A phenylalanine juts from a β-strand in the middle of the binding site on our target, the UPF0102 protein EBU82_01130 from Bacteroidota. The starting design, a 78-residue minibinder, lays its own strand alongside that one and brings helices against the neighboring surface. Every structure and outcome here is computed rather than measured.

Target sequence: MLETGKWGEQQAADFLTDKGYTILTRNYRHQKAEIDLIAQSGNWIIAVEVKTRTGKQMEDPFRAITKTKQRLLIKAINEYVRSWPSPVEVRMDAISIVHHQNEVFIQHIEDAFPAF

Starting binder: MSRRRRRNRRRRRRRRRITFYFYTRVPGGGGDKKSKKTYFYVKLSPEEISAIRKFLKSIPPDEFFKILSEFLRRLAAQ

Backbone model:
Amino acid sequence: MLETGKWGEQQAADFLTDKGYTILTRNYRHQKAEIDLIAQSGNWIIAVEVKTRTGKQMEDPFRAITKTKQRLLIKAINEYVRSWPSPVEVRMDAISIVHHQNEVFIQHIEDAFPAF
Amino acid sequence: MSRRRRRNRRRRRRRRRITFYFYTRVPGGGGDKKSKKTYFYVKLSPEEISAIRKFLKSIPPDEFFKILSEFLRRLAAQ
């Protein structure tokens, strides 16, 4: 079974790897929050939200994440980094993917909302 | 002015770093092979982001990809 969301997460992971990121974890869960990808770039630990569209509409990568979801994601990434051996910076990114026929368009927004 | 108001004002005016990345999957390759890959790194103002959001809401994917392909073809011809 191949789901659009799983395919999209793999495309996002490949894209980030091509940019020089390291994928640390996928589908990290903490207290009802799920972070699609956690990646590292230098001293940054980055929570990535992935949105994939294969339908009749383009994806809006700037669509706001609710304040409730933002709080949950921030709690999750902060729990993830609690055990890191040295201080790291935390960043929240968004990736949107549109797949239409054989064409793929990816939009990666760095620092999509504050991590506090 | 409170710290929260100053922070919110700065966030509303700051440019966002965005990567746009485009490729075509090779037919019959099971999705593993990609043709020419193109990407742009940009910093966009709030006004530019608003314009992009309006454009994305107004355009179906097939028209978007036709426009993008023509744009890339014209850049390659320079």
């Amino acid at each position: 079974m191949l789901e659009t969301g799983k395919w999209g997460e793999q495309q996002a992971a490949d894209f980030l790897t091509d940019k020089g990121y390291t994928i640390l974890t996928r589908n990290y869960r903490h207290q009802k929050a799920e972070i699609d990808l956690i990646a590292q770039s230098g001293n940054w630990i980055i929570a990535v939200e992935v949105k994939t569209r294969t339908g009749k509409q383009m994806e809006d990568p700037f669509r706001a994440i609710t304040k409730t979801k933002q709080r949950l994601l921030i709690k999750a990434i902060n729990e993830y980094v609690r055990s890191w051996p040295s201080p790291v910076e935390v960043r929240m990114d968004a990736i949107s993917i549109v797949h239409h026929q054989n064409e793929v368009f990816i939009q990666h927004i760095e620092d999509a909302f504050p991590a506090f | 002015m409170s710290r929260r108001r100053r922070r919110n004002r700065r966030r509303r005016r700051r440019r966002r770093r965005i990567t746009f990345y485009f490729y075509t999957r090779v037919p019959g390759g099971g999705g593993d092979k990609k043709s020419k890959k193109t990407y742009f790194y940009v910093k966009l103002s709030p006004e530019e982001i608003s314009a992009i959001r309006k454009f994305l809401k107004s355009i179906p994917p097939d028209e978007f990809f036709k426009i993008l392909s023509e744009f890339l073809r014209r850049l390659a011809a320079q």

Mutations always refer to the binder. Each design is built on the current lead, initially the starting binder, and compared with it.

## Design 1: I18M/R53Q/L56R

The binder's Ile18 touches target Phe62 and Ile109, its Arg53 meets Phe62 and forms a salt bridge with Asp60, and its Leu56 rests against target Pro61. With all three mutated, predicted affinity falls sharply. Met18 shifts to target Gln107 and Ile109, Gln53 only grazes Asp60, and Arg56 hydrogen-bonds to the target's Met58 backbone. Losing the salt bridge and the Phe62 contacts may explain the drop.

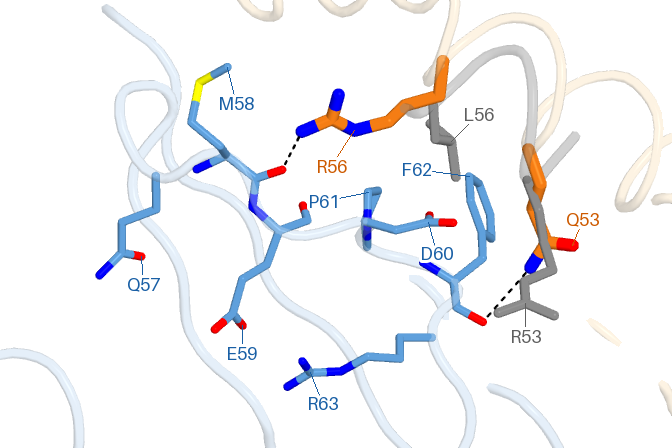
L56R and R53Q near target Met58, Asp60, Pro61 and Phe62, with old side chains gray, new ones orange and target residues blue. Each close-up shows one of several predicted models, with close polar atoms joined by dashes; the text goes by what most predictions agree on, which may be fewer bonds.

## Design 2: Y23R/F64Y/L68V

On the binder's strand, Tyr23 hydrogen-bonds to target Gln11 and pairs with Val104. In its third helix, Phe64 touches target Met58 and Leu68 touches Phe105. This design comes out far behind in the prediction. Arg23 and Val68 keep the same partners, while Tyr64 moves to target Phe62, Val98 and Phe105, so the contacts offer no clear explanation.

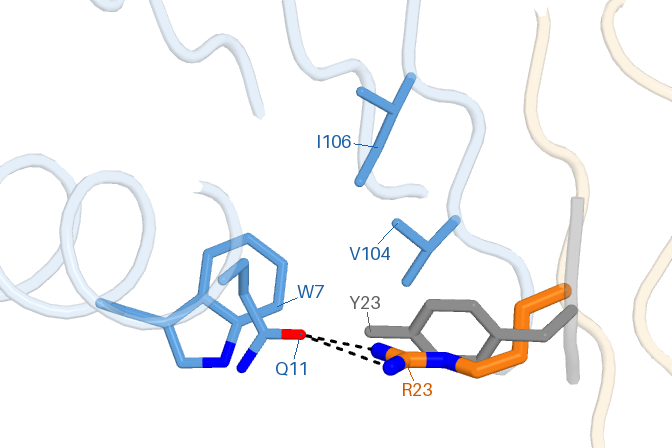
Y23R with target Trp7, Gln11, Val104 and Ile106.

## Design 3: Y21M

The binder's Tyr21 lies against target Phe15 and Ile106, sharing a backbone hydrogen bond with the latter. With methionine here, predicted affinity rises, and this becomes the current lead. Met21 keeps those contacts, while binder Lys34 and Lys37 now reach target Gln11 and Asp18. A flexible, nonpolar chain may fit this hydrophobic spot better than a rigid ring.

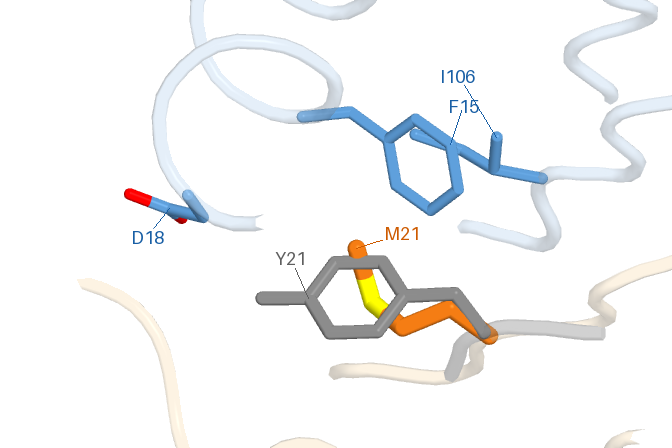
Y21M with target Phe15, Asp18 and Ile106.

## Design 4: K57E

Lys57, in the binder's second helix, touches target Asp60. Reversing its charge is computed to be favorable, and the mutation is carried forward. Glu57 forms a salt bridge with target Arg63, which may offset the like charge of Asp60. Binder Ile49 and Phe64 also gain contacts with target Ile109 and Phe62, so a change in fit could contribute.

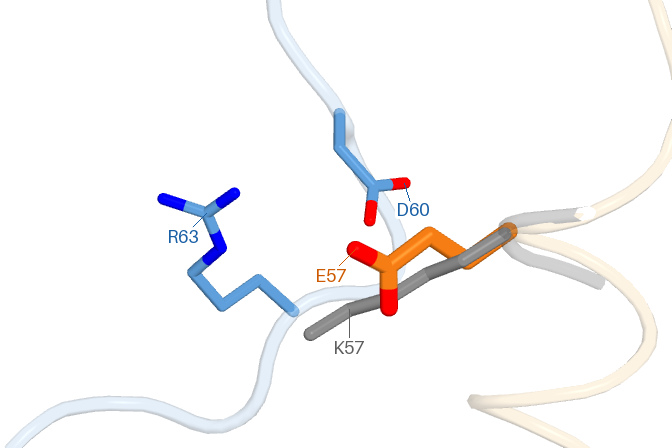
K57E near target Asp60 and Arg63, with the old binder laid onto the new pose.

## Design 5: R17P/F22V/S69R

The binder's Arg17 makes a backbone hydrogen bond with target Glu110, Phe22 touches target Phe105, and Ser69 has no steady partner. The trio comes out ahead in the prediction and becomes the current lead. Pro17 and Val22 preserve their contacts, and Arg69 adds a salt bridge to target Glu103. That bridge could help, as could proline stiffening the backbone, but the effects cannot be separated.

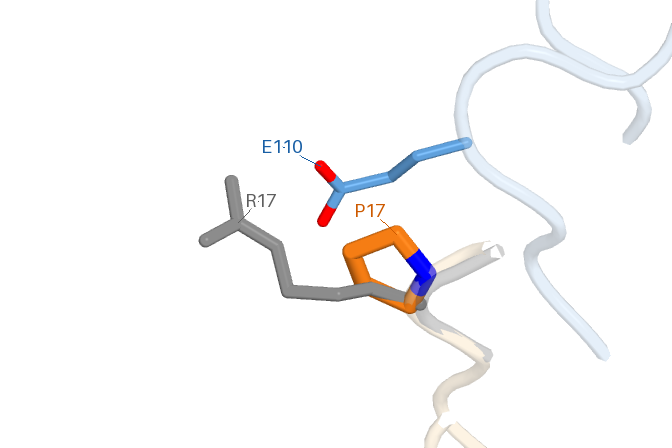
R17P beside target Glu110.

## Design 6: M1S

The binder's first residue, Met1, has no lasting contact with the target. Serine leaves predicted affinity about the same and is not kept. It finds no partner either, as one might expect of a loose terminus.

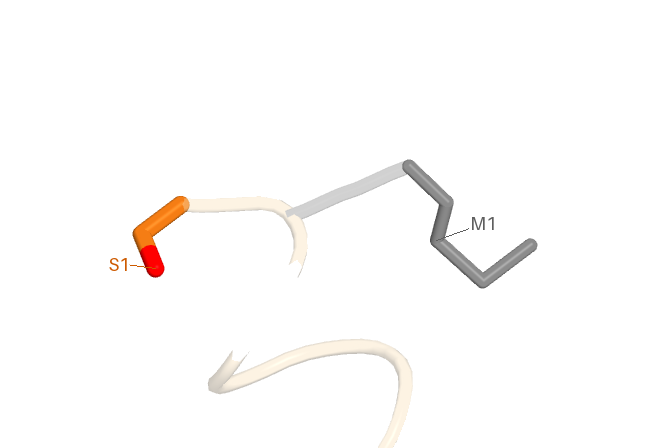
M1S, with the old binder laid onto the new pose and no target residue close enough to draw.

## Design 7: R16W

Arg16, on the binder's strand, lies along target Ile109, Glu110 and Asp111 and hydrogen-bonds to the Asp111 backbone. Tryptophan causes a large decrease in predicted affinity. It keeps the hydrogen bond and touches target Phe62 and Ile109, but no longer lies along the acidic pair. A long, positive side chain probably suits that patch better than a bulky ring.

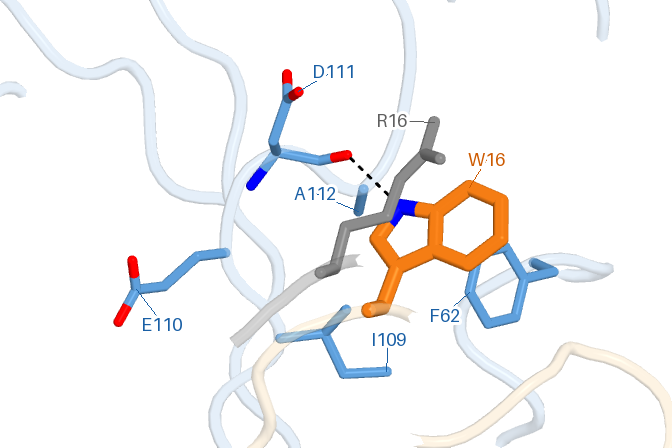
R16W with target Phe62, Ile109, Glu110 and Asp111.

## Design 8: T24D/G31L/L56R

The binder's Thr24 touches target Asn102, Gly31 has no steady partner, and Leu56 now sits against target Phe62 and Phe105. The combination is computed to be strongly unfavorable. Its placement on the target is too uncertain to interpret, though putting a charge between two aromatic rings is one possible cost.

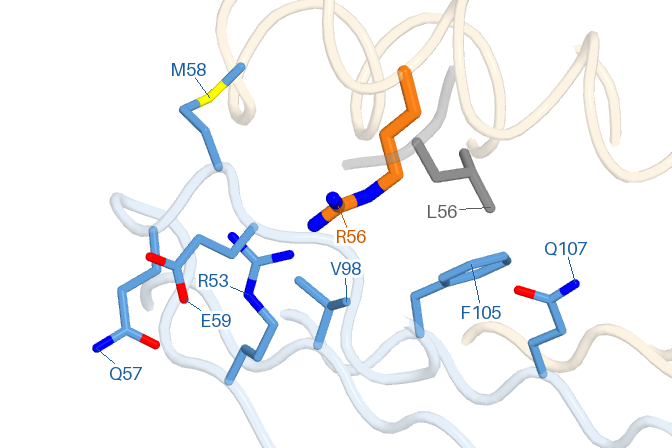
L56R near target Met58, Val98, Phe105 and Gln107.

## Design 9: D62S

Asp62, in the binder's third helix, forms a salt bridge with target Lys56. Predicted affinity hardly moves with serine, and the current lead stays. Ser62 gives up the bridge and just brushes target His100, suggesting that this charge pair adds little.

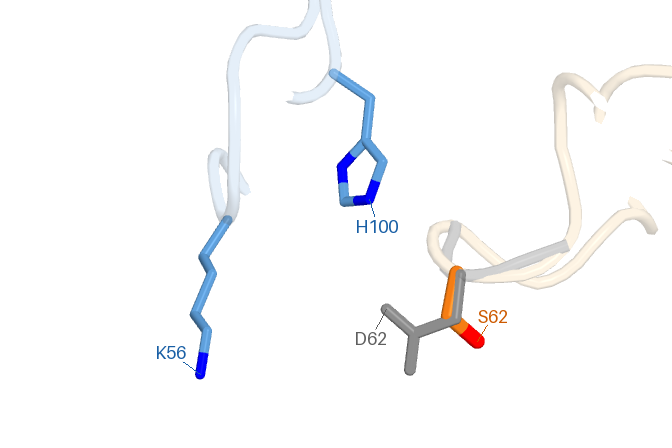
D62S with target Lys56 and His100.

## Design 10: R16W/T24D/D32S

In the binder, Arg16 runs along target Ile109 through Asp111, Thr24 meets target Asn102, and Asp32 makes no regular contact. Predicted affinity falls steeply. Trp16 again leaves the acidic side chains, Asp24 lands near the like charge of target Glu103, and Ser32 stays unengaged. R16W alone was already very costly, so the others need not be at fault.

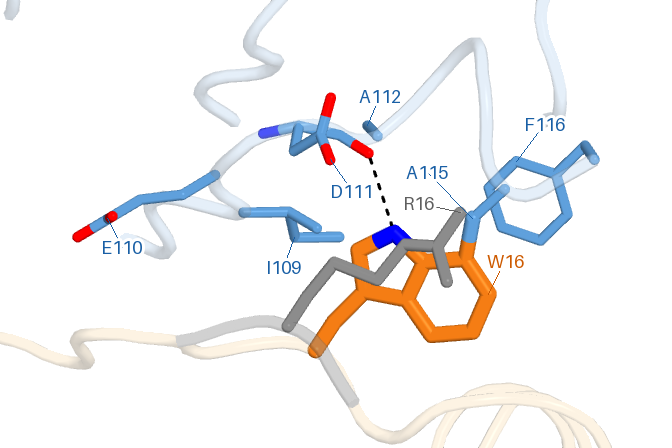
R16W with target Ile109, Glu110 and Asp111.

## Design 11: F20L

The binder's Phe20 rests against target Phe105 and Gln107. Leucine comes out behind in the prediction. It touches the same residues, although binder Arg53 loses its hydrogen bond to the target's Phe62 backbone. The broader aromatic ring probably covers this surface better.

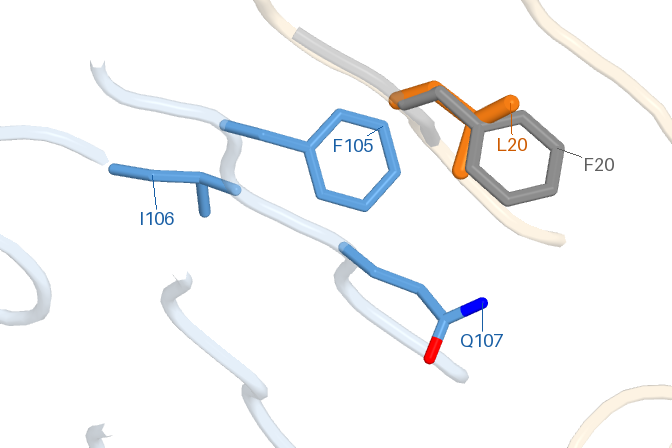
F20L with target Phe105, Ile106 and Gln107.

## Design 12: M1S/I18V/V26G

Of these binder residues, only Ile18 has a steady partner, target Ile109. Predicted affinity is essentially unchanged, and the mutations are dropped. Val18 still reaches Ile109, while Ser1 and Gly26 stay unengaged, so a smaller branched residue seems sufficient. Binder Lys34 and Lys37 lose their contacts with no evident net cost.

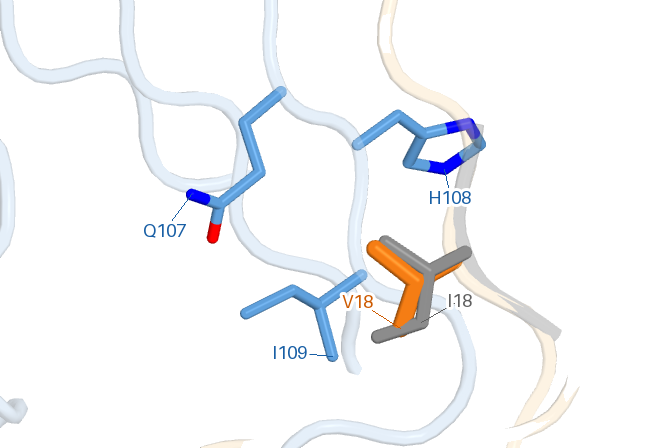
I18V with target Gln107, His108 and Ile109.

## Design 13: R11G

From the binder's first helix, Arg11 forms a salt bridge with target Asp111 and hydrogen-bonds to the Val90 backbone. Glycine comes out level in the prediction, leaving the current lead in place. Both interactions vanish, so they appear dispensable. Exposed polar contacts often gain little because water competes for the same partners.

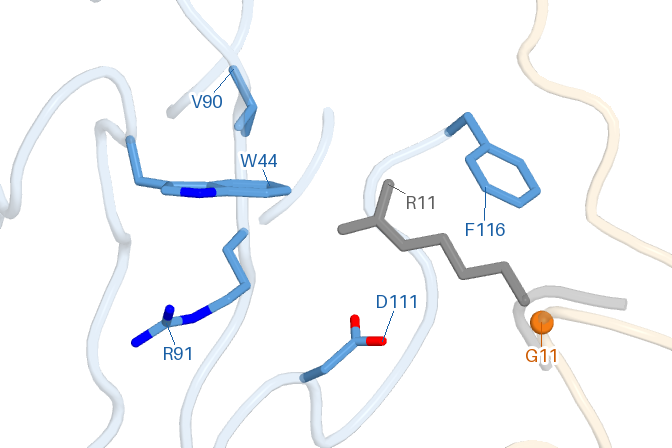
R11G with target Val90, Arg91 and Asp111.

## Design 14: F65H

Phe65, in the binder's third helix, nestles among target Val98, His100, Glu103, Val104 and Phe105. With histidine, predicted affinity decreases sharply. His65 hydrogen-bonds to Glu103 but leaves the rest, and binder Leu56 loses Phe105. A polar ring seems a poor substitute on this largely hydrophobic patch.

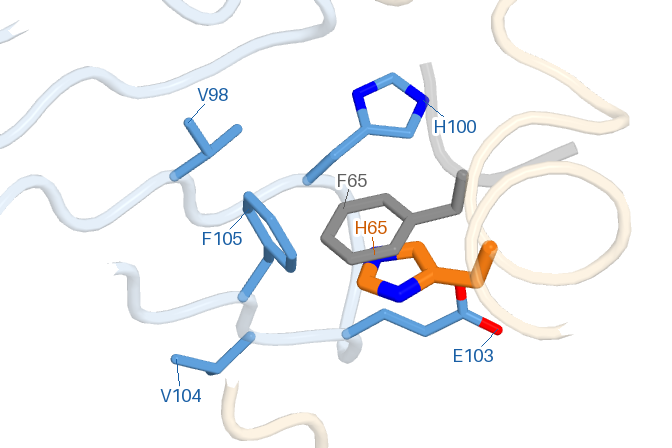
F65H with target Val98, His100, Glu103 and Phe105.

## Design 15: F20L/L56R/F65I

The binder's Phe20, Leu56 and Phe65 all touch target Phe105. Mutating them together is computed to be highly unfavorable. Leu20 keeps its partners, Arg56 trades Phe105 for a hydrogen bond to target Gln107, and Ile65 retains only target Val98 and Phe105. Thinner hydrophobic packing is the likely cause, with F20L already costly alone.

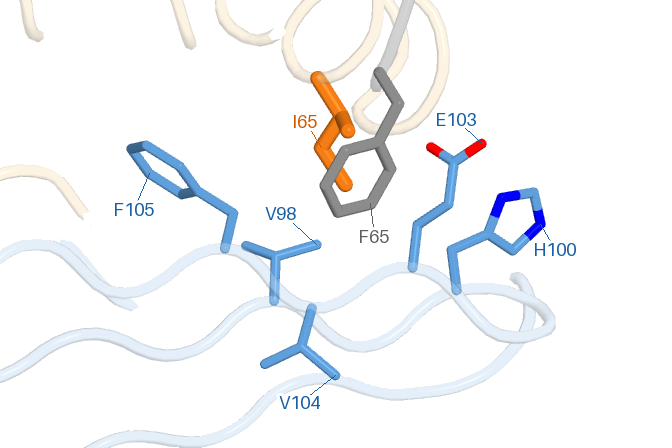
F65I with target Val98, His100, Glu103 and Phe105.

## Design 16: I18M/E57L/F65G

The binder's Ile18 touches target Ile109, Glu57 sits beside target Asp60, and Phe65 covers the patch around target Val98 and Phe105. The design finishes far behind in the prediction. Met18 adds target Gln107 and Leu57 adds target Phe62, but Gly65 scarcely reaches the surface. The missing ring is the likeliest cause, though it is not isolated here.

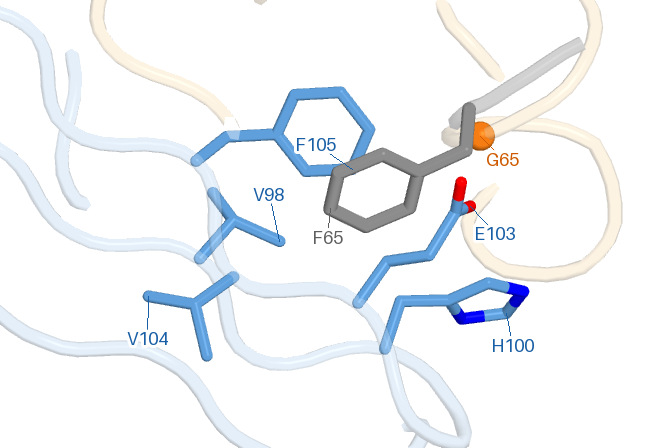
F65G with target Val98, His100, Glu103 and Phe105.

## Design 17: P46A

Pro46, in the binder's second helix, has no steady target contact. Alanine makes no real difference to predicted affinity and is not adopted. It also stays clear of the target, which probably explains the tolerance.

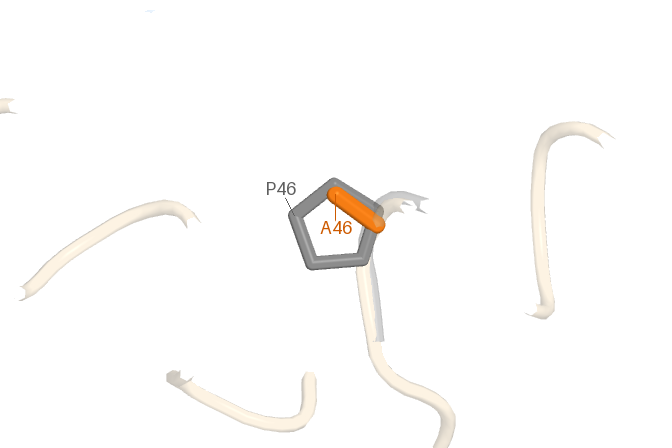
P46A, with no target residue close enough to draw.

## Design 18: V22L

The binder's Val22 touches target Phe105. Leucine is computed to be neutral, so valine stays. Leu22 meets the same ring, and the extra carbon apparently adds nothing useful.

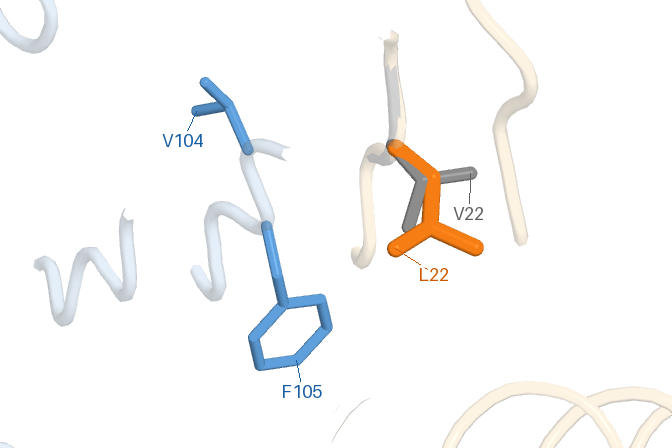
V22L with target Val104 and Phe105.

## Design 19: F65L

The binder's Phe65 spans target Val98, His100 and Glu103 through Phe105. Predicted affinity falls a long way with leucine. Leu65 touches only Glu103, and binder Leu56 again loses Phe105. Together with the histidine result, this suggests that the patch needs a side chain that is both large and nonpolar.

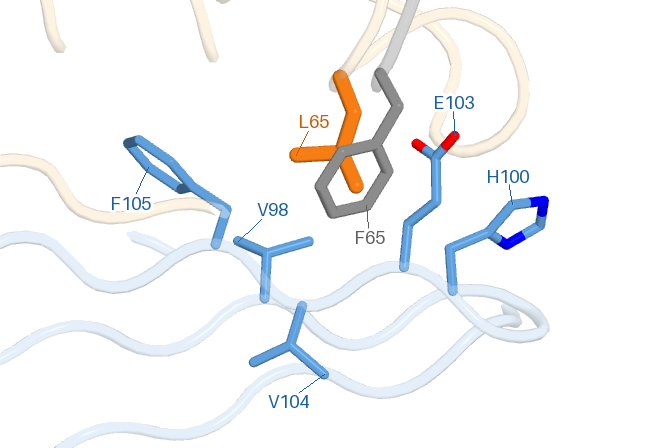
F65L with target Val98, His100, Glu103 and Phe105.

## What this target wants

The best design overall is design 5, carrying R17P/Y21M/F22V/K57E/S69R. Its predicted affinity is far higher than the starting binder's, and its interface is modelled with confidence.

Final binder: MSRRRRRNRRRRRRRRPITFMVYTRVPGGGGDKKSKKTYFYVKLSPEEISAIRKFLESIPPDEFFKILREFLRRLAAQ

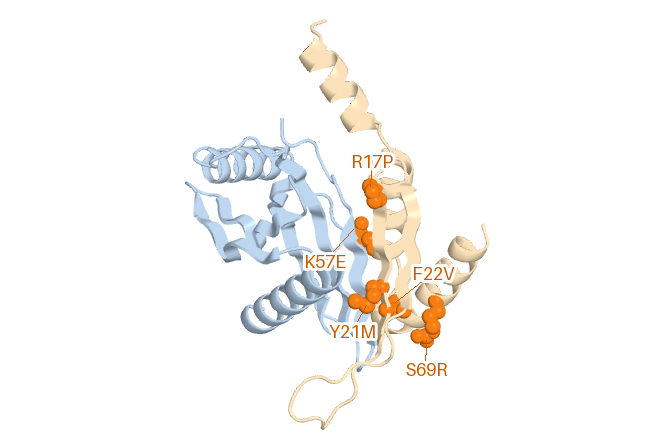
The final complex, with the target pale blue, the binder pale orange and side chains that differ from the start as orange spheres.

The predictions favor a binder strand paired along target Asn102 through Glu110, with a hydrophobic cluster around target Phe105. On the binder, keep phenylalanine at 65 and, less critically, at 20. Methionine is preferred to tyrosine at 21, facing target Phe15 and Ile106. Modest aliphatic residues suffice at 18 and 22. Leucine at 56 looks worth keeping, since every design with arginine there fell far behind in the prediction, though always with other mutations.

Charge matters selectively. The predictions favor binder Arg16 beside target Glu110 and Asp111, and glutamate over lysine at 57, although its bridge to target Arg63 does not persist in the final model. Binder Pro17 and Arg69, the latter paired with target Glu103, are supported only as part of a group. The salt bridges from binder positions 11 and 62 appear optional.

Above all, the predictions argue against tryptophan at binder position 16 and against smaller or more polar residues in the cluster at 20 and 65.